# Mutating a minibinder against a Streptomyces LysM repeat protein

The target is a LysM repeat protein from Streptomyces, possibly just one domain of it.

Target sequence: MTTNTANITHYTVKSGDTLTAIAARFGTTVEQLVKWNNIPNPDLIKVGQQLIVARADSPQETRYTGPVR

The site is mostly loop, and an 83-residue minibinder meets it with its third and fourth helices.

Starting binder: MSSLELRYYLRAVRLLKKAKKIRSKKEFRRTGIRIFRLLHKIMGDSSYVNNALDMIETVDDISEKQKKAIIETVEKWLKRLAS

The two are predicted to dock like this:
Amino acid sequence: MTTNTANITHYTVKSGDTLTAIAARFGTTVEQLVKWNNIPNPDLIKVGQQLIVARADSPQETRYTGPVR
Amino acid sequence: MSSLELRYYLRAVRLLKKAKKIRSKKEFRRTGIRIFRLLHKIMGDSSYVNNALDMIETVDDISEKQKKAIIETVEKWLKRLAS
Repeated sequence: MTTNTANITHYTVKSGDTLTAIAARFGTTVEQLVKWNNIPNPDLIKVGQQLIVARADSPQETRYTGPVR
Repeated sequence: MSSLELRYYLRAVRLLKKAKKIRSKKEFRRTGIRIFRLLHKIMGDSSYVNNALDMIETVDDISEKQKKAIIETVEKWLKRLAS
């Protein structure tokens, strides 16, 4: 069951995963994954880590003025 | 950078040099934790440093790929702090 709070989709890292493969699978980029998840190095992930892998319809406004909704 | 932060920085540099020579994964993990804790004190509320610290503290076993990634991350951050 995907937990969807404010258009967020989560994925749990499995053995053998890379951010490159995860990004391709969920239609996003490694750059976006590291930004959403505060990952300092794409190779610095662990099995069992929960990642935000939000889909294309996620609100991605970069201007911060406080909560929108 | 404050003089206290400079002291933390220099200690992190020394520990990085040690970490590059460590062959034991257990010893590397312990040294890496010390480095990230020092960087946390310098960088403050960096969510990236918090993520790195949480990952290295909780990973079951550090792979060679993760070891390389940890070293690269520390080198990048130390370079930014020195500039």

On the target, the site runs from helical N37 through loop residues N38, I39, P40, N41, D43, L44, I45 and K46. The structures and binding effects here are a prediction model's presumably sensible guesses, and none has been measured. All mutations are in the binder, and each mutant is compared with the parent, the best design so far.

## S to H at position 47, A to Q at 69

What happens on enlarging S47, which hydrogen-bonds to target N38, and A69, which lies against target N41, D43 and L44?

Predicted binding is greatly reduced, with no reliable placement of the binder. Position 69 may lack room for glutamine, though neither mutation is tested alone.

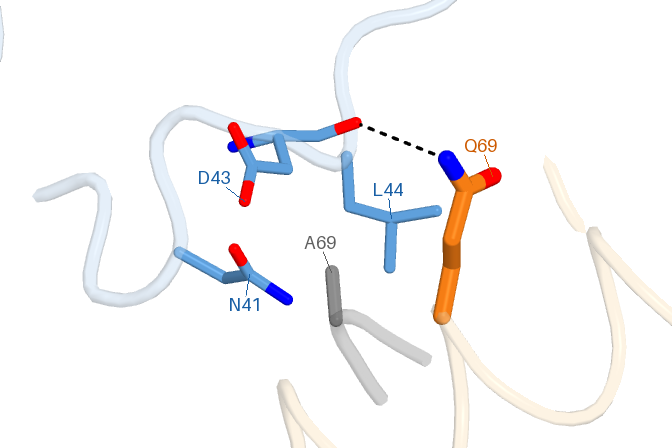
A to Q at position 69 near target N41, D43 and L44, with the old side chain gray, the new orange and the target blue. Throughout, dashed lines are the polar contacts of just the one model drawn; some don't hold up in repeat predictions, and the text doesn't count them.

## Y to Q at position 48, N to L at 51, V to L at 59, A to P at 69

Y48 covers target N38 through P40, N51 hydrogen-bonds to target N37's backbone, V59 meets target K46, and A69's backbone bonds to target N41. What if all four change?

Predicted affinity decreases sharply, and the pose becomes uncertain. Leucine cannot make asparagine's side-chain hydrogen bond, and proline may distort the fourth helix.

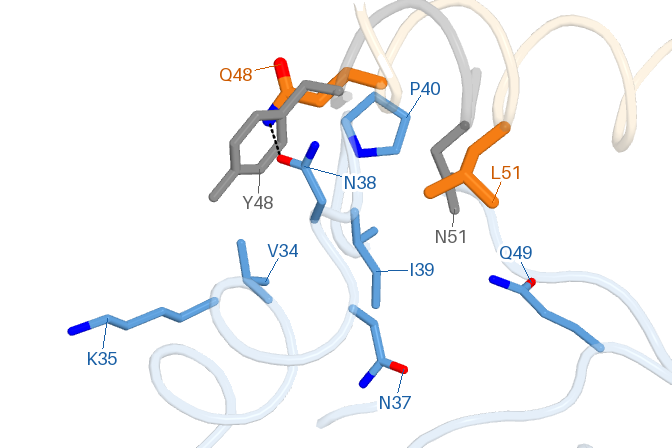
Y to Q at position 48 and N to L at 51, near target N37 through P40.

## S to H at position 47, W to Y at 77

How does histidine fare in place of S47, beside target N38, when tyrosine replaces W77, which rests on target P40?

The pair is expected to hurt. H47 still touches target N38 but makes no hydrogen bond, while Y77 only grazes target P40 and binder T73 stops packing there. Thinner coverage of both target residues probably contributes.

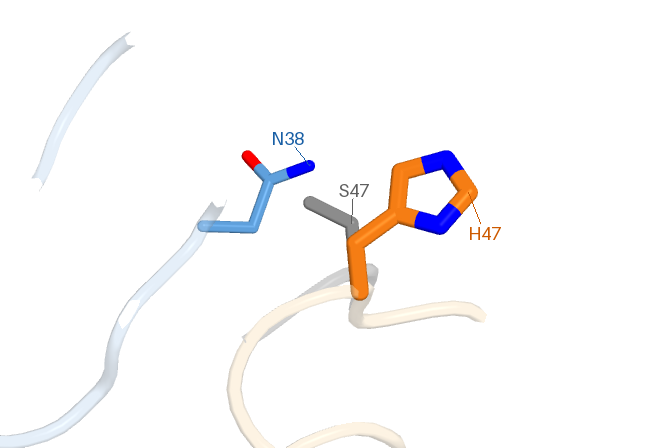
S to H at position 47, beside target N38.

## Y to I at position 48, M to F at 55

Y48 spans target N38, I39 and P40, and M55 touches target L44. What do isoleucine and phenylalanine do there?

Predicted binding is improved, and this mutant becomes the parent. I48 keeps tyrosine's partners, while F55 reaches across target L44, I45 and K46. Binder A52 now meets target P40 and binder Q66 meets target L44, although some contacts go, including T58's hydrogen bond to target K46. Broader nonpolar packing plausibly explains the gain, which belongs to the pair.

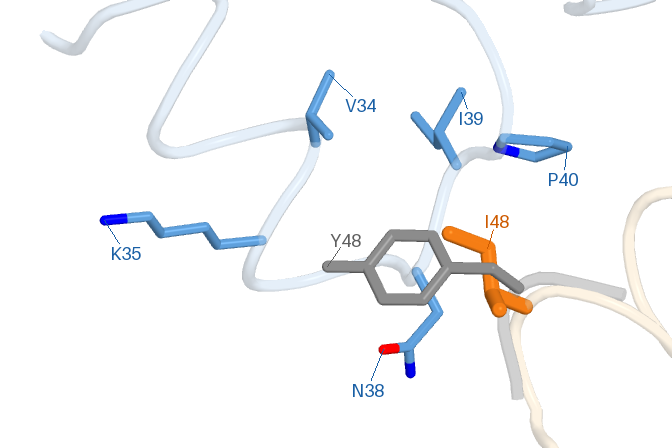
Y to I at position 48, near target N38, I39 and P40.

## A to S at position 52, I to R at 70

What comes of putting polar residues at A52, which touches target P40, and I70, which touches target L44?

They are predicted to diminish binding greatly, and no dependable complex emerges. Burying arginine's charge against leucine is a likely cost.

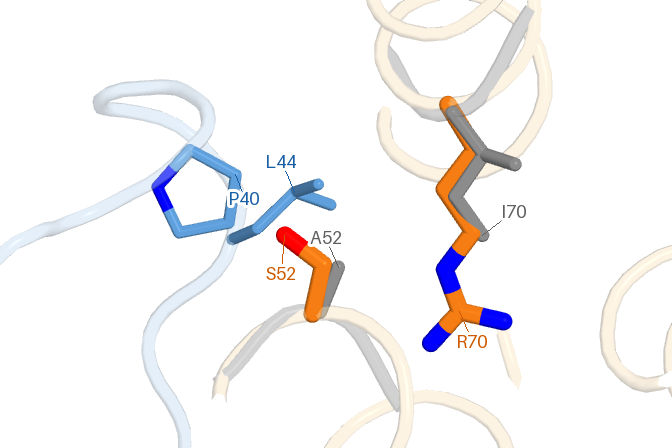
A to S at position 52 and I to R at 70, overlaid on the parent's pose near target P40 and L44.

## T to A at position 58, K to R at 65, E to K at 72, T to K at 73

T58 touches target K46, K65 forms a salt bridge with target D43, and target N41 is brushed by E72 and hydrogen-bonded by T73. How do their replacements fare?

Predicted affinity decreases steeply, leaving the binder's position unclear. Lysines might crowd target N41, but the causes cannot be separated.

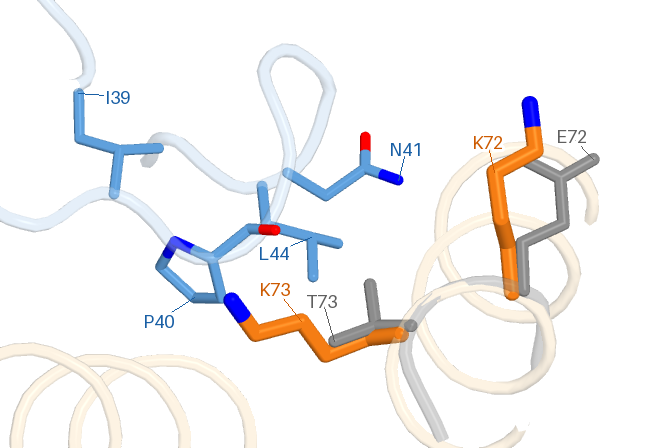
E to K at position 72 and T to K at 73, overlaid on the parent's pose near target P40 and N41.

## I to V at position 48, V to R at 59, I to E at 70, T to S at 73

What if I48 and T73, along target N38 through N41, shrink while charges replace V59, on target K46, and I70, on target L44?

This is expected to hurt badly, and no trustworthy pose is found. Arginine may repel target K46, and glutamate is a poor partner for leucine.

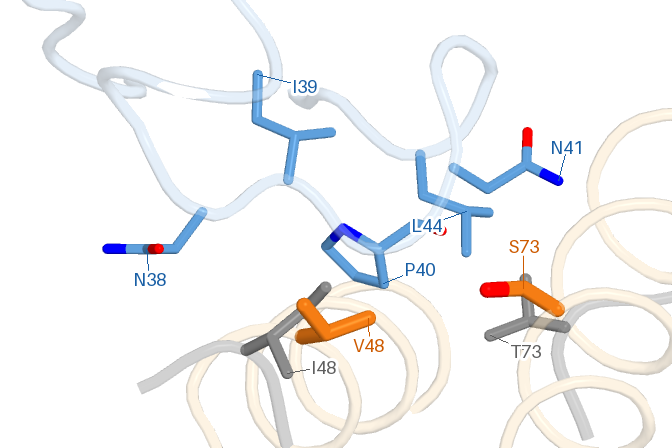
I to V at position 48 and T to S at 73, overlaid on the parent's pose near target N38 through N41.

## K to E at position 18, R to M at 37, S to P at 47, V to A at 59

Binder K18 and R37 have no steady target contact, while S47 touches target N38 and V59 touches target K46. What does changing them do?

Predicted affinity increases, and all four mutations pass into the new parent. P47 stays against target N38, A59 only skims target K46, and E18 and M37 remain off the interface. Target K46 gains a salt bridge from binder D54 and a hydrogen bond from T58, while Q66 bonds to target D43's backbone. These polar contacts may explain the gain, and proline may suit the start of the third helix.

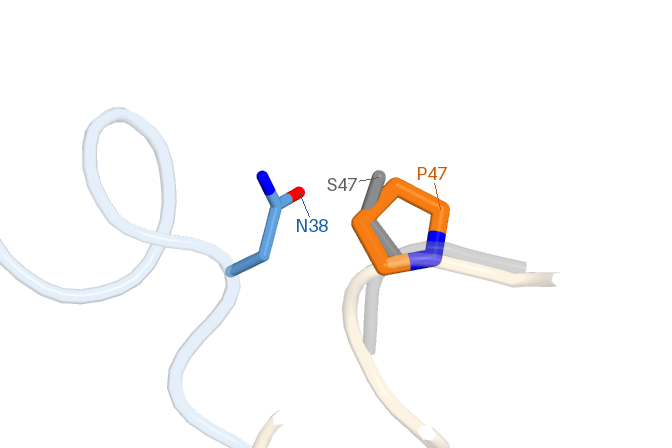
S to P at position 47, beside target N38.

## F to R at position 55, E to H at 72

F55 covers target L44 through K46, and E72 brushes target N41. What follows with arginine and histidine?

Predicted binding is much reduced, without a credible pose. Arginine probably substitutes poorly for a nonpolar ring, especially beside positively charged target K46.

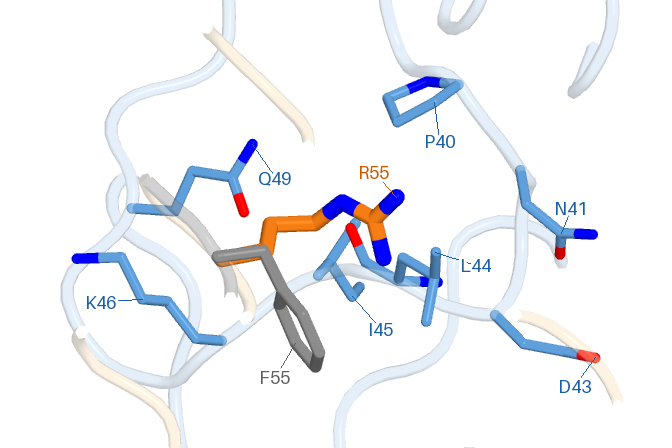
F to R at position 55, overlaid on the parent's pose near target L44, I45 and K46.

## D to Y at position 54, F to H at 55, K to S at 65, Q to W at 66

D54 pairs with target K46, K65 and Q66 bond to target D43, and F55 lies over target L44 through K46. What if all are replaced?

The set is predicted to diminish binding severely, and the arrangement is unresolved. Removing the salt bridges while making the ring more polar likely costs too much.

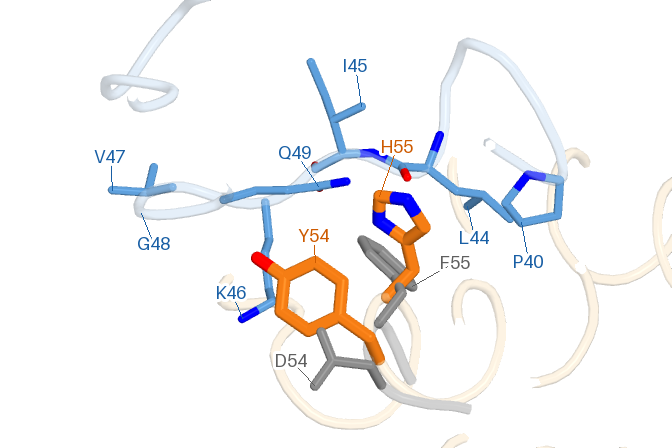
D to Y at position 54 and F to H at 55, overlaid on the parent's pose near target L44 through K46.

## S to D at position 46, T to D at 58

How does aspartate do at binder S46, which lacks steady contacts, and T58, which hydrogen-bonds to target K46?

Predicted affinity decreases greatly, even though D58 forms a salt bridge with that lysine. Binder D46 stays off the interface, I48 shifts from target I39 to N38, and Q66 loses its bond to target D43. The contacts do not readily explain so large a drop.

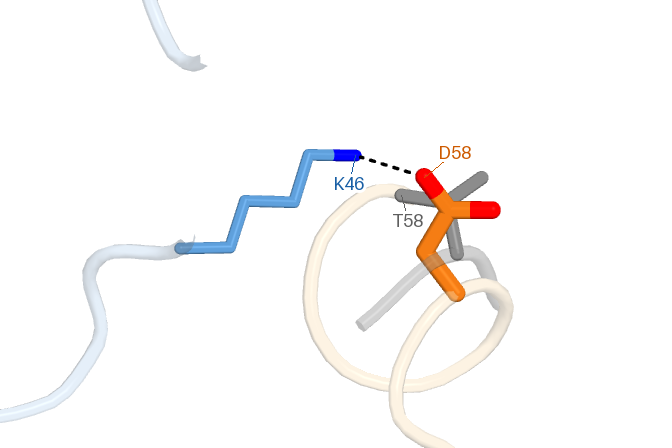
T to D at position 58, beside target K46.

## F to Y at position 36, A to F at 52

What happens when F36, off the interface, gains a hydroxyl and A52, against target P40, gains a ring?

Predicted binding is reduced. Y36 makes no steady contact and F52 reaches target P40 and L44, but W77 loses target P40 and I48 trades target I39 for N38. The ring may displace its neighbors.

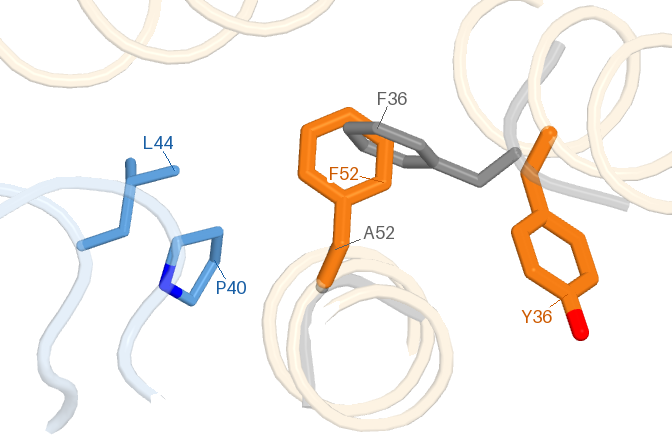
A to F at position 52 and F to Y at 36, with target P40 and L44.

## P to F at position 47, I to M at 48, D to P at 54, A to P at 59

P47 and I48 cover target N38 through P40, while D54 pairs with target K46 and A59 skims it. How do these four replacements fare?

They are expected to hurt considerably, and the binder finds no convincing position. Proline at 54 removes the salt-bridging group and may break the third helix.

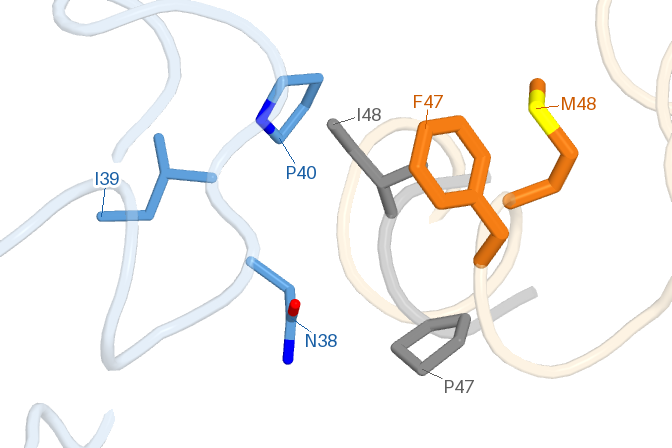
P to F at position 47 and I to M at 48, overlaid on the parent's pose near target N38 through P40.

## A to F at position 52, T to D at 58

What if phenylalanine replaces A52, on target P40, while aspartate replaces T58, hydrogen-bonded to target K46?

A large decrease in predicted affinity follows. F52 again touches target P40 and L44, but D58 merely rests against target K46, and binder D54 loses its salt bridge. Aspartates one helical turn apart may interfere with each other.

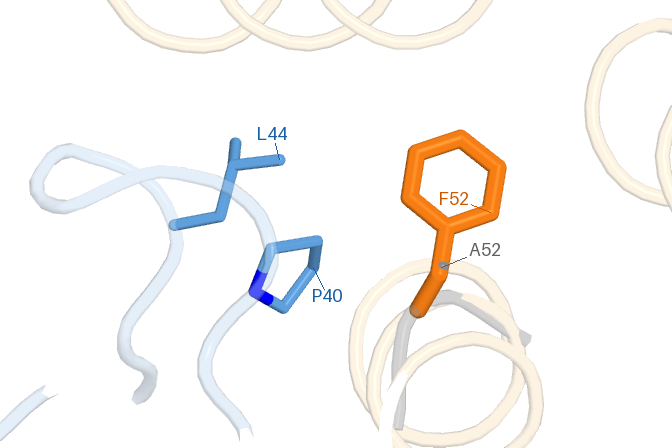
A to F at position 52, near target P40 and L44.

## A to N at position 52, T to A at 58, A to P at 59, T to S at 73

A52 meets target P40, T58 and A59 sit by target K46, and T73 now only grazes target P40, N41 and L44. What does this combination do?

Predicted binding is strongly reduced, with no reliable pose. Asparagine may fit poorly against proline, and alanine cannot keep T58's hydrogen bond.

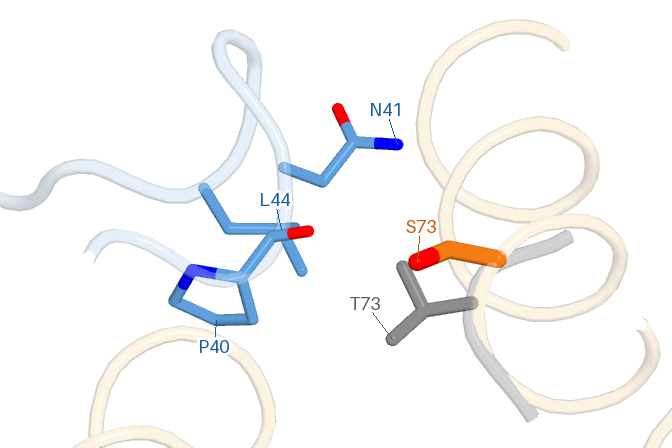
T to S at position 73, overlaid on the parent's pose near target P40, N41 and L44.

## I to S at position 48, F to W at 55, I to F at 70, T to V at 73

I48 touches target I39 and P40, F55 and I70 share target L44, and T73 makes only glancing contact. What comes of reshaping this surface?

It is predicted to diminish binding greatly. W55 hydrogen-bonds to target I45's backbone, F70 keeps target L44 and V73 meets target P40. However, S48 scarcely reaches the target and A52 loses target P40, which may outweigh those additions.

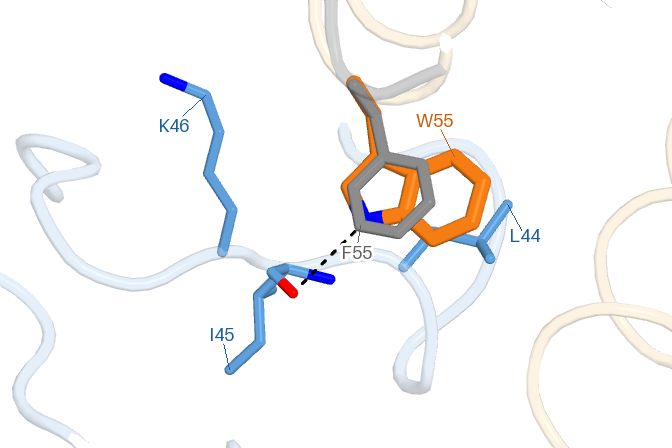
F to W at position 55, near target L44, I45 and K46.

## P to N at position 47, A to D at 59

How do polar residues fare at P47, against target N38, and A59, at the edge of target K46?

Predicted affinity decreases sharply, and the pose is uncertain, despite an acid placed near lysine. No contacts are available to explain why.

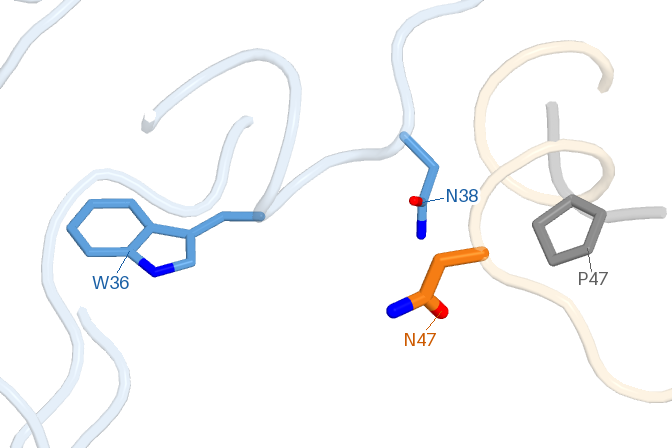
P to N at position 47, overlaid on the parent's pose near target W36 and N38.

## A to I at position 12, R to K at 29, F to W at 55, R to K at 80

What if tryptophan replaces F55, over target L44 through K46, alongside mutations at A12, R29 and R80, which lack steady target contacts?

This is expected to hurt greatly. W55 keeps phenylalanine's partners and bonds to target I45's backbone, but Q66 loses its bond to target D43. Tryptophan may be too bulky, though the other mutations, still off the interface, could affect the fold.

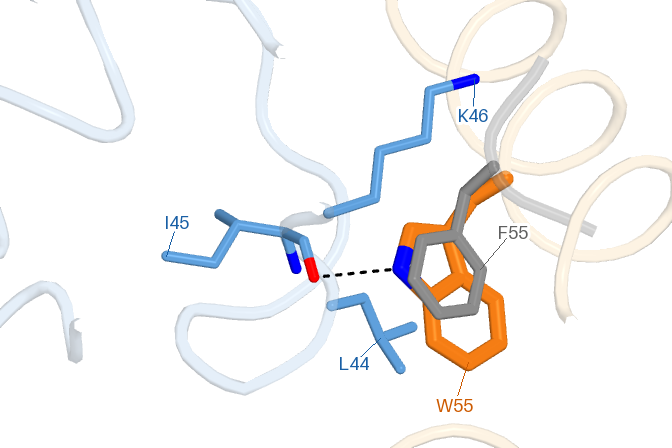
F to W at position 55, with target L44, I45 and K46.

## D to V at position 54, K to E at 65

D54 forms a salt bridge with target K46, as K65 does with target D43. What if one charge is removed and the other reversed?

Predicted binding is greatly reduced. Neither new residue holds a steady contact, and Q66 releases target D43's backbone, although A69 gains a backbone bond to target N41. The lost charge pairing is the likely cause.

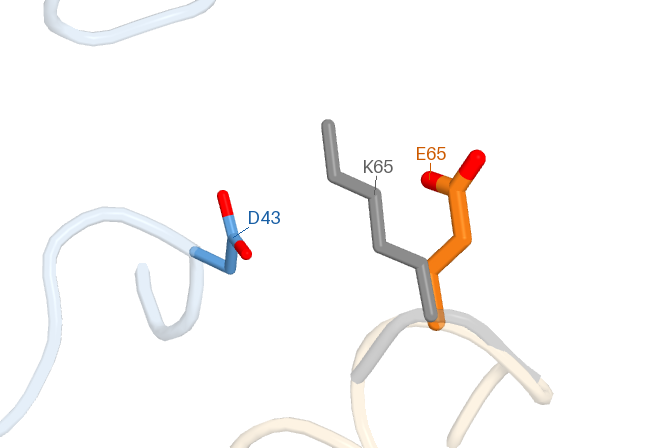
K to E at position 65, near target D43.

## The resulting design

Which design comes out best?

It carries Y to I at position 48 and M to F at 55, followed by K to E at 18, R to M at 37, S to P at 47 and V to A at 59. Its predicted binding is greatly improved over the start, and its interface is modelled with confidence.

Final binder: MSSLELRYYLRAVRLLKEAKKIRSKKEFRRTGIRIFMLLHKIMGDSPIVNNALDFIETADDISEKQKKAIIETVEKWLKRLAS

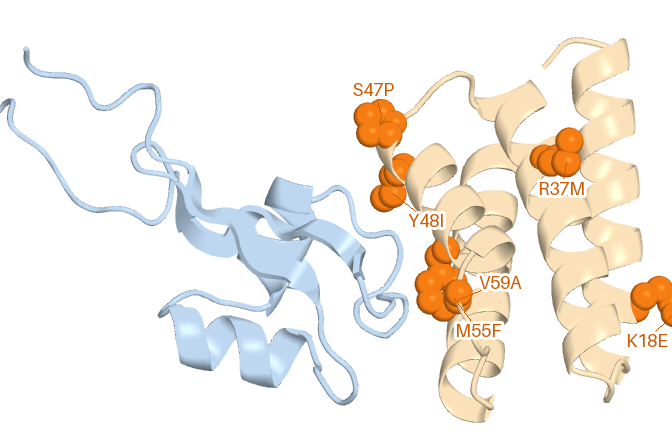
The final complex, with the target pale blue, the binder pale orange and side chains that differ from the start as orange spheres.

What does this target want from a binder?

The predictions favor a nonpolar center over target P40 and L44. Binder I48, a small A52 and a large W77 surround the proline, while F55, A69 and I70 cover the leucine. Around that center they favor matched polar partners: acidic D54 and neutral T58 for target K46, basic K65 and hydrogen-bonding Q66 for target D43, and N51 for the backbone of target N37 and N38. Binder P47 rests against target N38 at the edge.

They disfavor charged or polar replacements in the center, extra bulk at 52 or 69, tryptophan at 55, aspartate at 58, proline at helical positions 54 or 69, and loss of the salt bridges. Because every mutant combines several mutations, these preferences are inferences. An added hydrogen bond or salt bridge is not enough to improve predicted binding, so each should be weighed against what its neighbors lose.